Student: What surface does this antibody Fv cover on its target, an ISL3 family transposase from Roseburia? These are the sequences.

Target: MCNCMDEVLEKMCGMENIEQVLPPIEVISERAYLEFTVKEKGKKRERKLPVLLSRCPFCGEPYDEKKKS

Starting Fv: VH: EVQLVESGGGLIQPGGSLRLSCAASGLTVSSYGMHWVRQAPGKGLEWVSVLYTNGNTNYADSVKGRFTISRNNSKNTLYLQMNSLRAEDTAIYYCARNRFFRLVSWGQGTLVTVSS VL: DIQMTQSPSSVSASVGDRVTITCRASQGILTQLAWYQQKPGKAPQLLIYAATNLQSGVPPRFSGSGSGTDFTLTITSLQPEDFASYYCQQALNGRSWTFGGGTKVEIK

Computed backbone of the complex, before any changes:
């Protein structure tokens, strides 16, 4: 498992204008995701739809399936 | 598999200096943010310092200017240099590994006693 | 800095009891809150992260809830091994890390 997302979070830590950071990491798998904004038929409000990535978007390394534990 | 072992604690007089070590195995210290956290006897946890992989550091206000966090990559070891020690610095000092701004691996701690 | 106010400071309980511990942040921290368990004489261990997610190997009787400023750790049926101290922790921006004052869960 690479540490690219931790390094991105560290970079944001150094940006003093950023007060809050929520990483786009799915908690159980620790995979990065992309978030799509969708408007569903018959709904007034948009919602966020996360799509898990199969590889780290920074280095391209495939995500390992996390061991059951 | 991940192990963090602190050492270098002991008895020191106020105004003295001490360097703590945290030897790591099962992880590469330079690949993760690393922390020191302390706990005074009978008290709660107090965050002390972080060293990030990019070299950025930060410190609790109570230790700024007196403590320095560092690492030696060839020895796979994290350090805490503590200068101008005070009685209120008396604590067990833990090192801990950062993942996504949470402390996932902890050592067992080393005791620092600052007393006349 | 973000202050973390944890309550109660101690609780006396029996095996089988439901225990609730609260943590309040002085400003919004989204879900960037972790809970740690510390057994006597041992280092702390991560219990819950991102406010609600159990660390691997943590029994399902533990649960976390909350977002923003108000967070809760619940043990639904206290077991002998759960008598320990519990700490919340925030690191919203990664620069300043703050623990709550702790809650000691003791046998009645």
């Amino acid at each position: 498992m690479c540490n690219c997302m931790d390094e991105v979070l560290e970079k944001m830590c150094g940006m003093e204008n950023i007060e809050q950071v929520l990483p786009p990491i799915e908690v159980i798998s620790e995979r990065a995701y992309l978030e799509f904004t969708v408007k569903e038929k018959g709904k007034k409000r948009e919602r966020k739809l996360p799509v898990l990535l199969s590889r780290c978007p920074f280095c391209g390394e495939p995500y390992d399936e996390k061991k059951k534990s | 598999e991940v192990q963090l072992v602190e050492s270098g604690g002991g008895l020191i007089q106020p105004g003295g200096s001490l360097r703590l070590s945290c030897a790591a195995s099962g992880l590469t210290v330079s690949s993760y943010g690393m922390h020191w956290v302390r706990q005074a006897p009978g008290k709660g946890l107090e965050w002390v310092s972080v060293l990030y992989t990019n070299g950025n550091t930060n410190y609790a206000d109570s230790v700024k200017g007196r403590f320095t966090i560092s690492r030696n990559n060839s020895k796979n070891t994290l350090y805490l240099q503590m200068n101008s020690l005070r009685a209120e610095d008396t604590a067990i000092y833990y090192c801990a590994r950062n993942r996504f701004f949470r402390l996932v691996s902890w050592g067992q701690g080393t005791l620092v006693t600052v007393s006349s | 800095d973000i202050q973390m106010t944890q309550s109660p400071s101690s609780v006396s309980a029996s095996v089988g009891d439901r225990v609730t511990i609260t943590c309040r942040a002085s400003q919004g921290i989204l879900t960037q809150l972790a809970w740690y368990q510390q057994k006597p004489g041992k280092a702390p261990q991560l219990l819950i992260y991102a406010a609600t997610n159990l660390q691997s190997g943590v029994p399902p009787r533990f649960s976390g809830s909350g977002s923003g400023t108000d967070f809760t750790l619940t043990i639904t049926s206290l077991q002998p091994e759960d008598f320990a101290s519990y700490y919340c922790q925030q690191a919203l921006n990664g620069r300043s890390w703050t623990f709550g004052g702790g809650t000691k869960v003791e046998i009645k």

Tutor: It covers an N-terminal helix bearing Asp6, Glu10 and Cys13, the long loop that follows, including Gln20 and Val27, and Glu30 on a strand. The heavy chain (HC) mostly faces the helix, and the light chain (LC) the loop. Numbering is sequential along each chain. All structures and binding effects here are computed, and only experiments could confirm them.

Student: With the starting Fv as parent, what does LC p.Ile29Leu do in CDR-L1?

Tutor: The mutant ranks higher and becomes the parent. Ile29 has no lasting contact with the target, whereas Leu29 hydrogen-bonds through its backbone to target Gln20. LC Gln32 also gains a bond to Gln20, while LC Gly28 loses one. Since leucine's side chain makes none of these bonds, it probably acts by repositioning the loop.

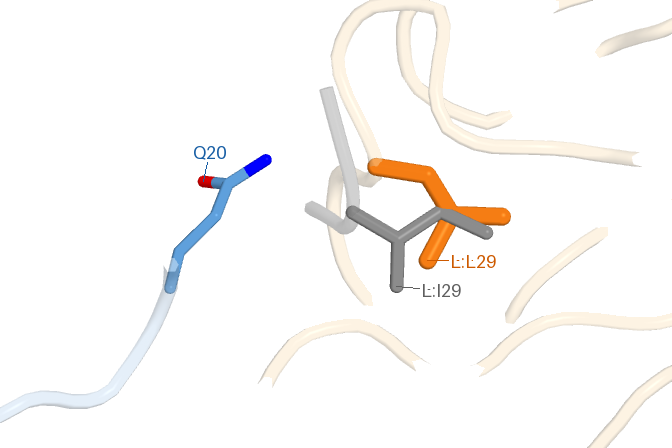
LC p.Ile29Leu beside target Gln20, with the old side chain gray, the new one orange and target residues blue. Here and below, any dashes link polar atoms that lie close in one sampled model; a bond that most other predictions lack is treated as absent in the text.

Student: How about HC p.Gly33Arg in CDR-H1?

Tutor: The calculation disfavors it. Glycine only grazes target Glu10, while arginine forms salt bridges with Asp6 and Glu10 and bonds to the Asp6 backbone. However, HC Arg99 loses its own bridge to Asp6, and HC Tyr52 leaves target Cys13. The newcomer may be displacing useful contacts despite its suitable charge.

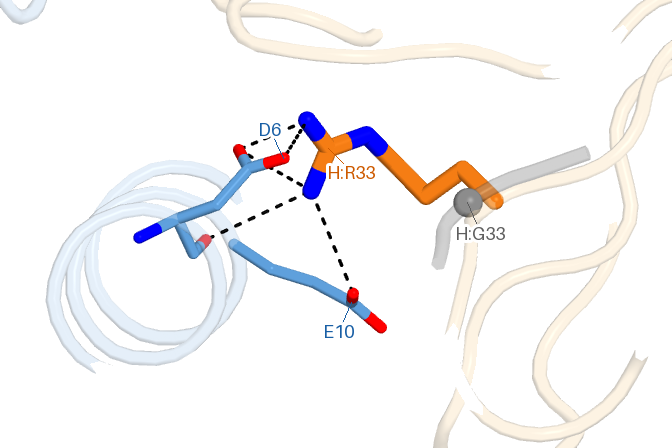
HC p.Gly33Arg with target Asp6 and Glu10.

Student: And LC p.Tyr49Trp, in the framework?

Tutor: The ranking is about unchanged, so the parent stays. Tyrosine rests against target Val27 and hydrogen-bonds to its backbone. Tryptophan drops that bond but touches both Ile25 and Val27, plausibly an even trade.

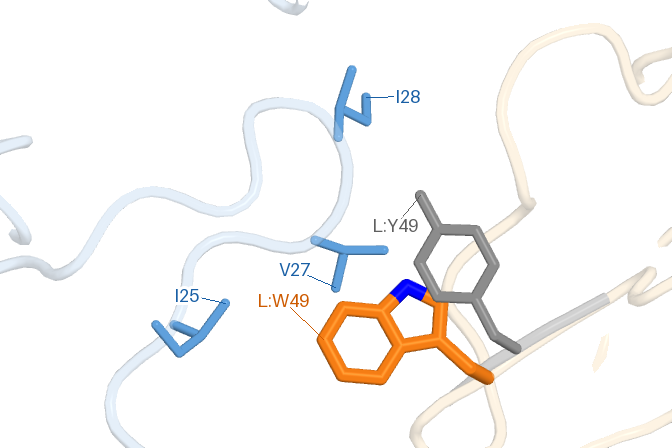
LC p.Tyr49Trp with target Ile25, Val27 and Ile28.

Student: What happens with HC p.Phe100Gly in CDR-H3?

Tutor: Predicted affinity falls. Phenylalanine lies against target Met5, Asp6, Leu9, Ile25 and Glu30, with a backbone hydrogen bond to Asp6. The glycine mutant cannot be placed reliably on the target, so its contacts are unknown. Removing the ring presumably leaves a partly hydrophobic patch uncovered.

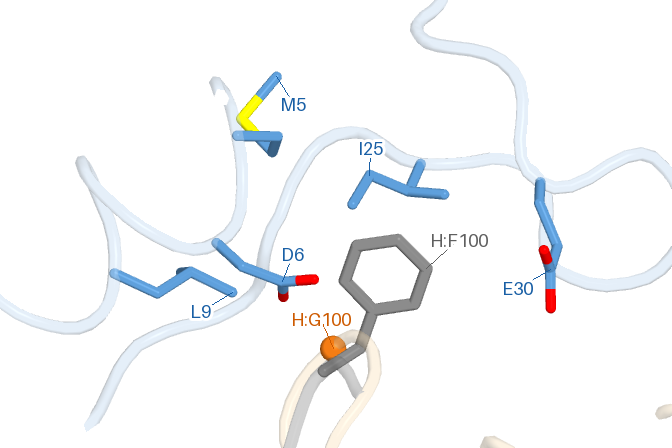
HC p.Phe100Gly with target Met5, Asp6, Leu9, Ile25 and Glu30.

Student: What about valine there, HC p.Phe100Val?

Tutor: It also ranks lower, and again the modelled arrangement is too uncertain to read. Valine is hydrophobic but short and branched, so I infer that it cannot span the patch as the ring does. Phe100 stays.

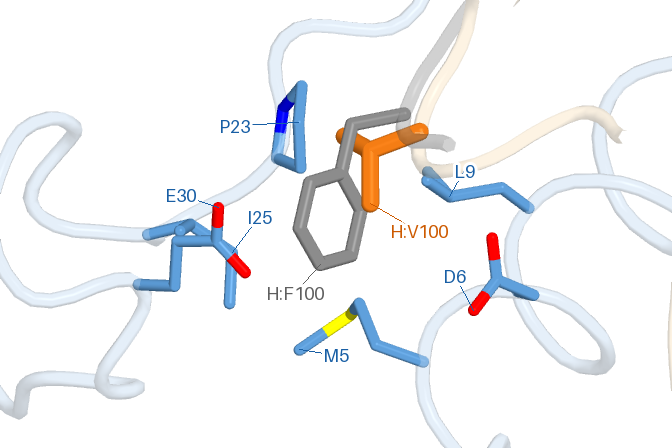
HC p.Phe100Val with target Met5, Asp6, Leu9, Pro23, Ile25 and Glu30.

Student: How does LC p.Leu92Ser fare in CDR-L3?

Tutor: It is predicted to be advantageous and is carried forward. Like leucine, serine touches target Gln20 and pairs backbone to backbone with Val21, but it adds a hydrogen bond to Gln20. A small hydroxyl side chain may suit that amide better. The backbones of LC Gly28 and Leu30 now bond to Gln20 in place of LC Leu29 and Gln32. HC Phe101 also reaches target Val21, while HC Arg102 loses its salt bridge to target Glu30.

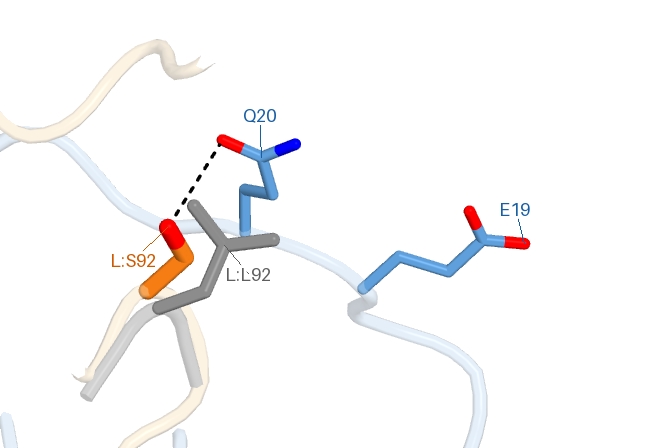
LC p.Leu92Ser with target Glu19 and Gln20.

Student: What comes of LC p.Arg95Lys in the same loop?

Tutor: This swap is disfavored by the calculation. Arginine hydrogen-bonds to the backbones of target Cys13, Met15 and Ile18, where the helix ends. Lysine keeps only the packing against Cys13, and HC Asn54 loses its bond to target Glu10. Both side chains are positive, so arginine's broad guanidinium group, which can reach several carbonyls at once, seems to be what matters.

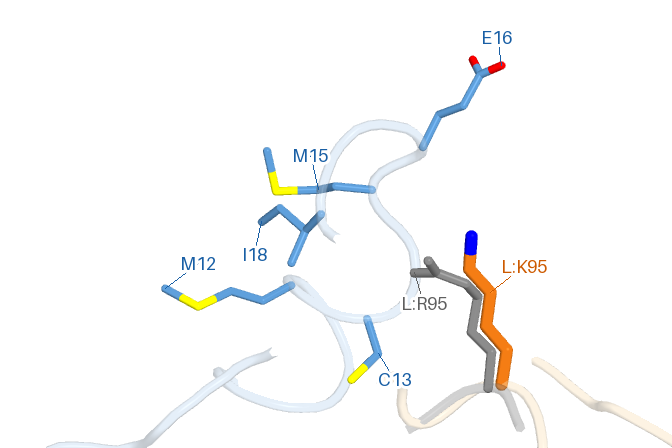
LC p.Arg95Lys with target Met12, Cys13, Met15, Glu16 and Ile18.

Student: And LC p.Gly28Arg in CDR-L1?

Tutor: Predicted affinity holds about steady, and the swap is not kept. Either residue bonds to target Gln20 through its backbone, and the added side chain finds no partner.

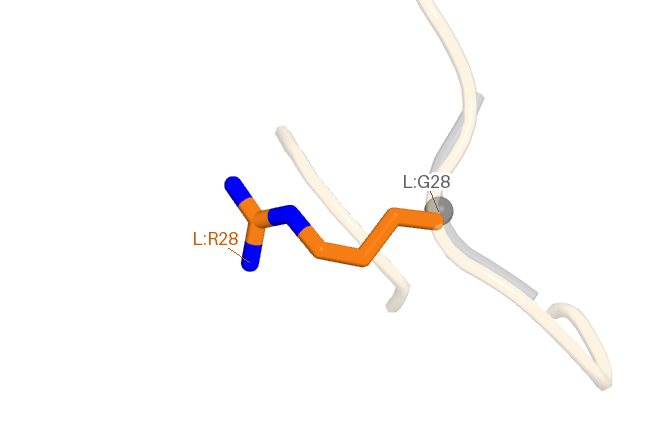
LC p.Gly28Arg, with no target residue near enough to be drawn.

Student: What does LC p.Ser56Phe do in CDR-L2?

Tutor: It ranks level with the parent, which stays. Serine makes no persistent contact, while phenylalanine reaches target Ser69. That small polar residue ends the chain and probably offers a ring little to bury itself against.

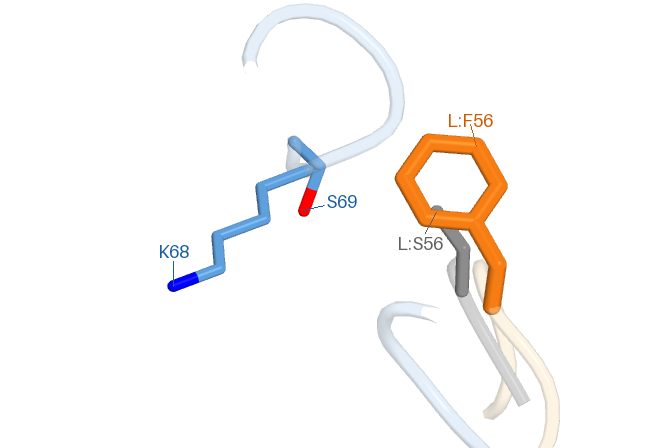
LC p.Ser56Phe with target Lys68 and Ser69.

Student: How does HC p.Phe100Gly behave in the present parent, with LC Ser92?

Tutor: It is predicted to be severely damaging. This time the contacts are readable: glycine keeps the backbone bond to target Asp6 but loses the ring's packing against Met5, Asp6, Ile25 and Glu30. Small gains elsewhere, such as HC Phe101 touching target Cys13, do not compensate. This points to the side chain as the valuable part.

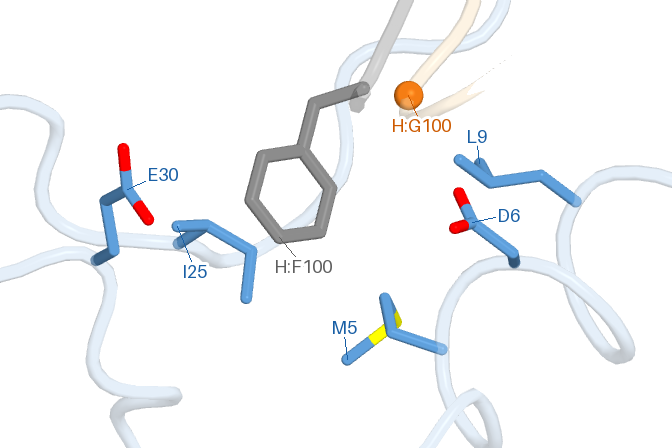
HC p.Phe100Gly with target Met5, Asp6, Leu9, Ile25 and Glu30.

Student: What about LC p.Ala50Val in CDR-L2?

Tutor: The swap is predicted to be tolerated, without a gain, so alanine stays. Alanine just brushes target Val27, and valine sits against it more fully. LC Tyr49 already covers that residue, which may leave little more to bury.

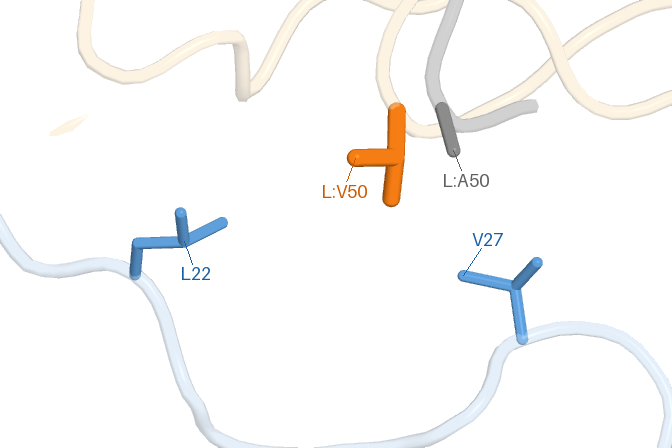
LC p.Ala50Val with target Leu22 and Val27.

Student: And LC p.Asn93Glu in CDR-L3?

Tutor: Predicted affinity falls sharply. Asparagine only skims target Cys13, Ile18 and Glu19, and glutamate skims Cys13 and Glu19, so direct contacts explain little. A negative charge near Glu19 may be repelled and shift the loop. Consistent with that, LC Arg95 loses its bond to target Met15, and HC Tyr52 and Asn54 lose contacts with the helix.

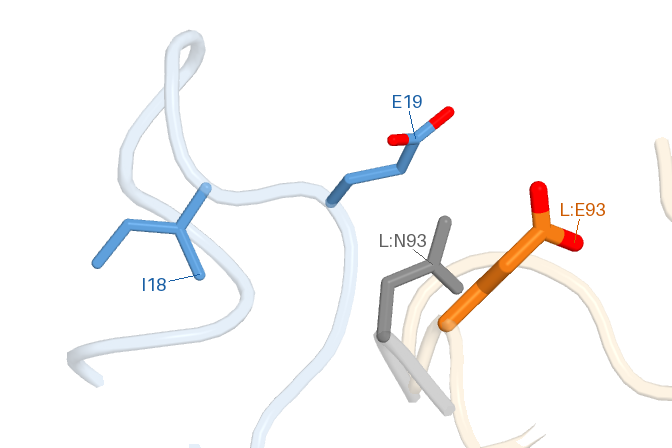
LC p.Asn93Glu with target Ile18 and Glu19.

Student: How does HC p.Arg99Leu come out in CDR-H3?

Tutor: It ranks far lower. In the parent, arginine forms salt bridges with target Asp6 and Glu30 and a hydrogen bond to Asn3. No dependable model of the mutant complex emerges, but leucine's side chain can make none of those interactions. The acidic pair probably needs a positive partner.

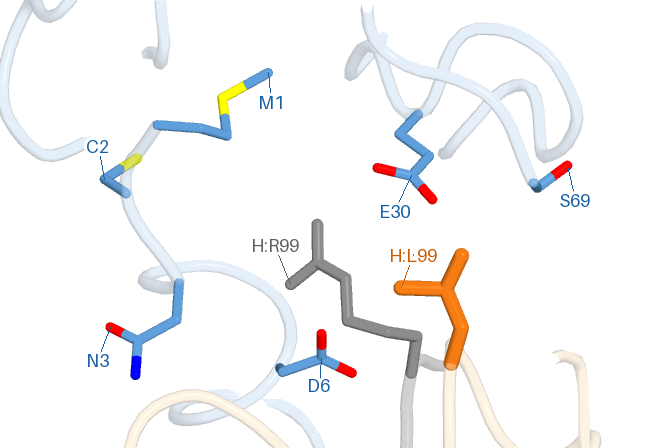
HC p.Arg99Leu with target Met1, Cys2, Asn3, Asp6, Glu30 and Ser69.

Student: Returning to the framework, what does LC p.Tyr49Leu do?

Tutor: The calculation favors it, making it the new parent. Tyrosine here touches target Val27 and bonds to the Ile28 backbone, while leucine keeps only the Val27 contact. Meanwhile HC Arg99 settles against target Glu30, and HC Phe101 against Cys13. Since tryptophan also gave up the hydroxyl at no evident cost, that bond looks dispensable, and a smaller hydrophobic residue may let CDR-H3 fit more closely.

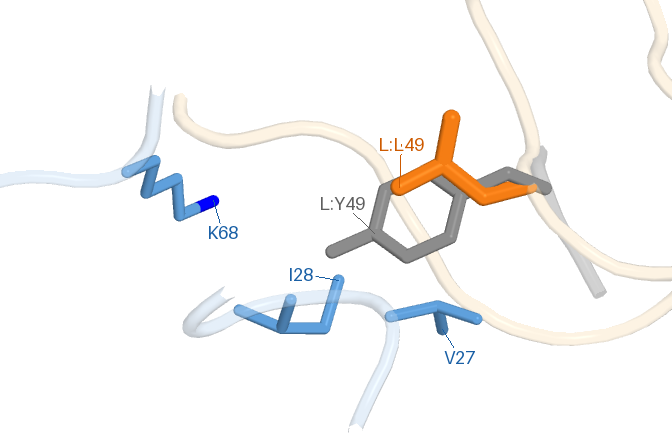
LC p.Tyr49Leu with target Val27, Ile28 and Lys68.

Student: And HC p.Ser31Ala in CDR-H1?

Tutor: Predicted affinity hardly moves, and serine is retained. The hydrogen bond to target Asn3 comes from the backbone, so alanine makes it too.

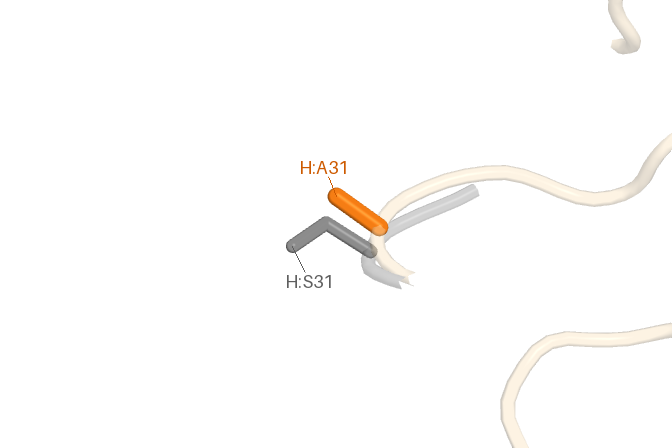
HC p.Ser31Ala, with no target residue close enough to appear.

Student: What happens with LC p.Leu30Tyr in CDR-L1?

Tutor: It ranks much the same, leaving the parent in place. Both side chains contact target Gln20 and Leu22, but the mutant loses the bonds to Gln20 from this backbone and from LC Ser92. LC Gln32 gains one to the target Val21 backbone, and LC Asn93 meets Glu19, so the changes may cancel.

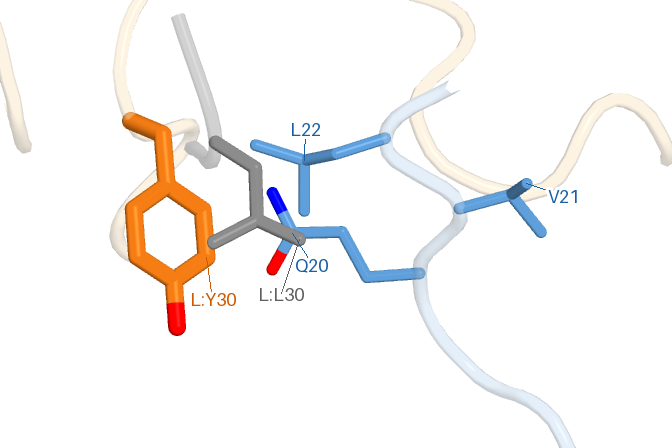
LC p.Leu30Tyr with target Gln20, Val21 and Leu22.

Student: What about LC p.Gly94Ile in CDR-L3?

Tutor: It is predicted to be neutral and is not adopted. Glycine scarcely reaches target Cys13, whereas isoleucine nestles among Met12, Cys13, Ile18 and Val21 and pairs with the Glu19 backbone. But LC Leu30 lets go of target Gln20, and LC Ser92 no longer packs against it. Filling one hydrophobic spot apparently costs the fit next door.

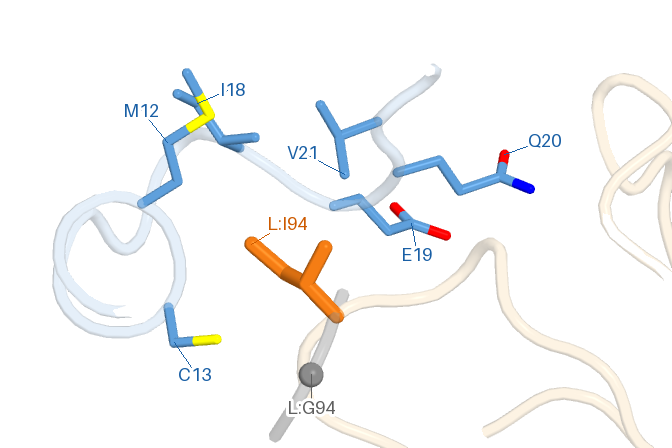
LC p.Gly94Ile with target Met12, Cys13, Ile18, Glu19, Gln20 and Val21.

Student: And LC p.Ala50Ser in CDR-L2?

Tutor: The calculation shows no real preference, so alanine remains. Both residues lie against target Val27, and the hydroxyl adds no bond. Together with the valine result, this suggests that the position accepts various small side chains.

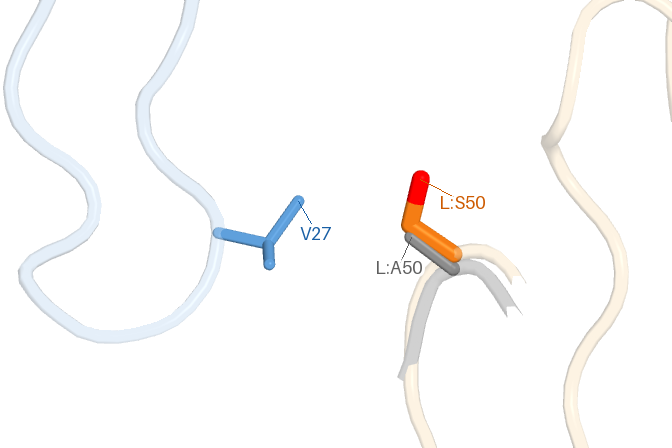
LC p.Ala50Ser with target Val27.

Student: Which design ranks highest overall?

Tutor: The one combining LC p.Ile29Leu, p.Tyr49Leu and p.Leu92Ser, with HC unchanged. It ranks far above the start, although its predicted interface is only moderately certain.

Final Fv: VH: EVQLVESGGGLIQPGGSLRLSCAASGLTVSSYGMHWVRQAPGKGLEWVSVLYTNGNTNYADSVKGRFTISRNNSKNTLYLQMNSLRAEDTAIYYCARNRFFRLVSWGQGTLVTVSS VL: DIQMTQSPSSVSASVGDRVTITCRASQGLLTQLAWYQQKPGKAPQLLILAATNLQSGVPPRFSGSGSGTDFTLTITSLQPEDFASYYCQQASNGRSWTFGGGTKVEIK

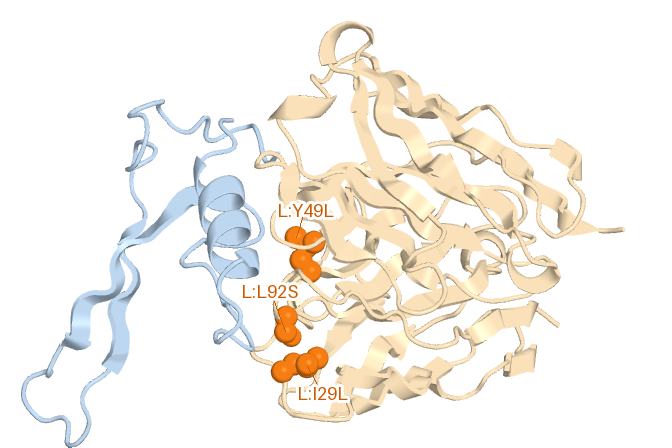
The whole final complex, with the target pale blue, the binder pale orange and side chains that differ from the start as orange spheres.

Student: So what does this target want from a binder?

Tutor: The predictions favor arginine at HC 99 between target Asp6 and Glu30, and a large aromatic ring at HC 100 over Met5 and Ile25. They also favor arginine at LC 95, bonding to the backbone where the helix ends. HC Tyr52, Thr53 and Asn54 surround target Glu10, though no swap tests them.

Along the target's loop, the preference is for a small polar serine at LC 92 beside Gln20, leucine at LC 29, probably for loop shape, and a medium-sized hydrophobic leucine at LC 49 against Val27.

The calculations argue against shrinking HC Phe100, removing the charge of HC Arg99, substituting lysine for LC Arg95, crowding in arginine at HC 33, or placing an acid at LC 93 near target Glu19. Added contacts bring little predicted benefit when they lie at the edge or displace existing ones.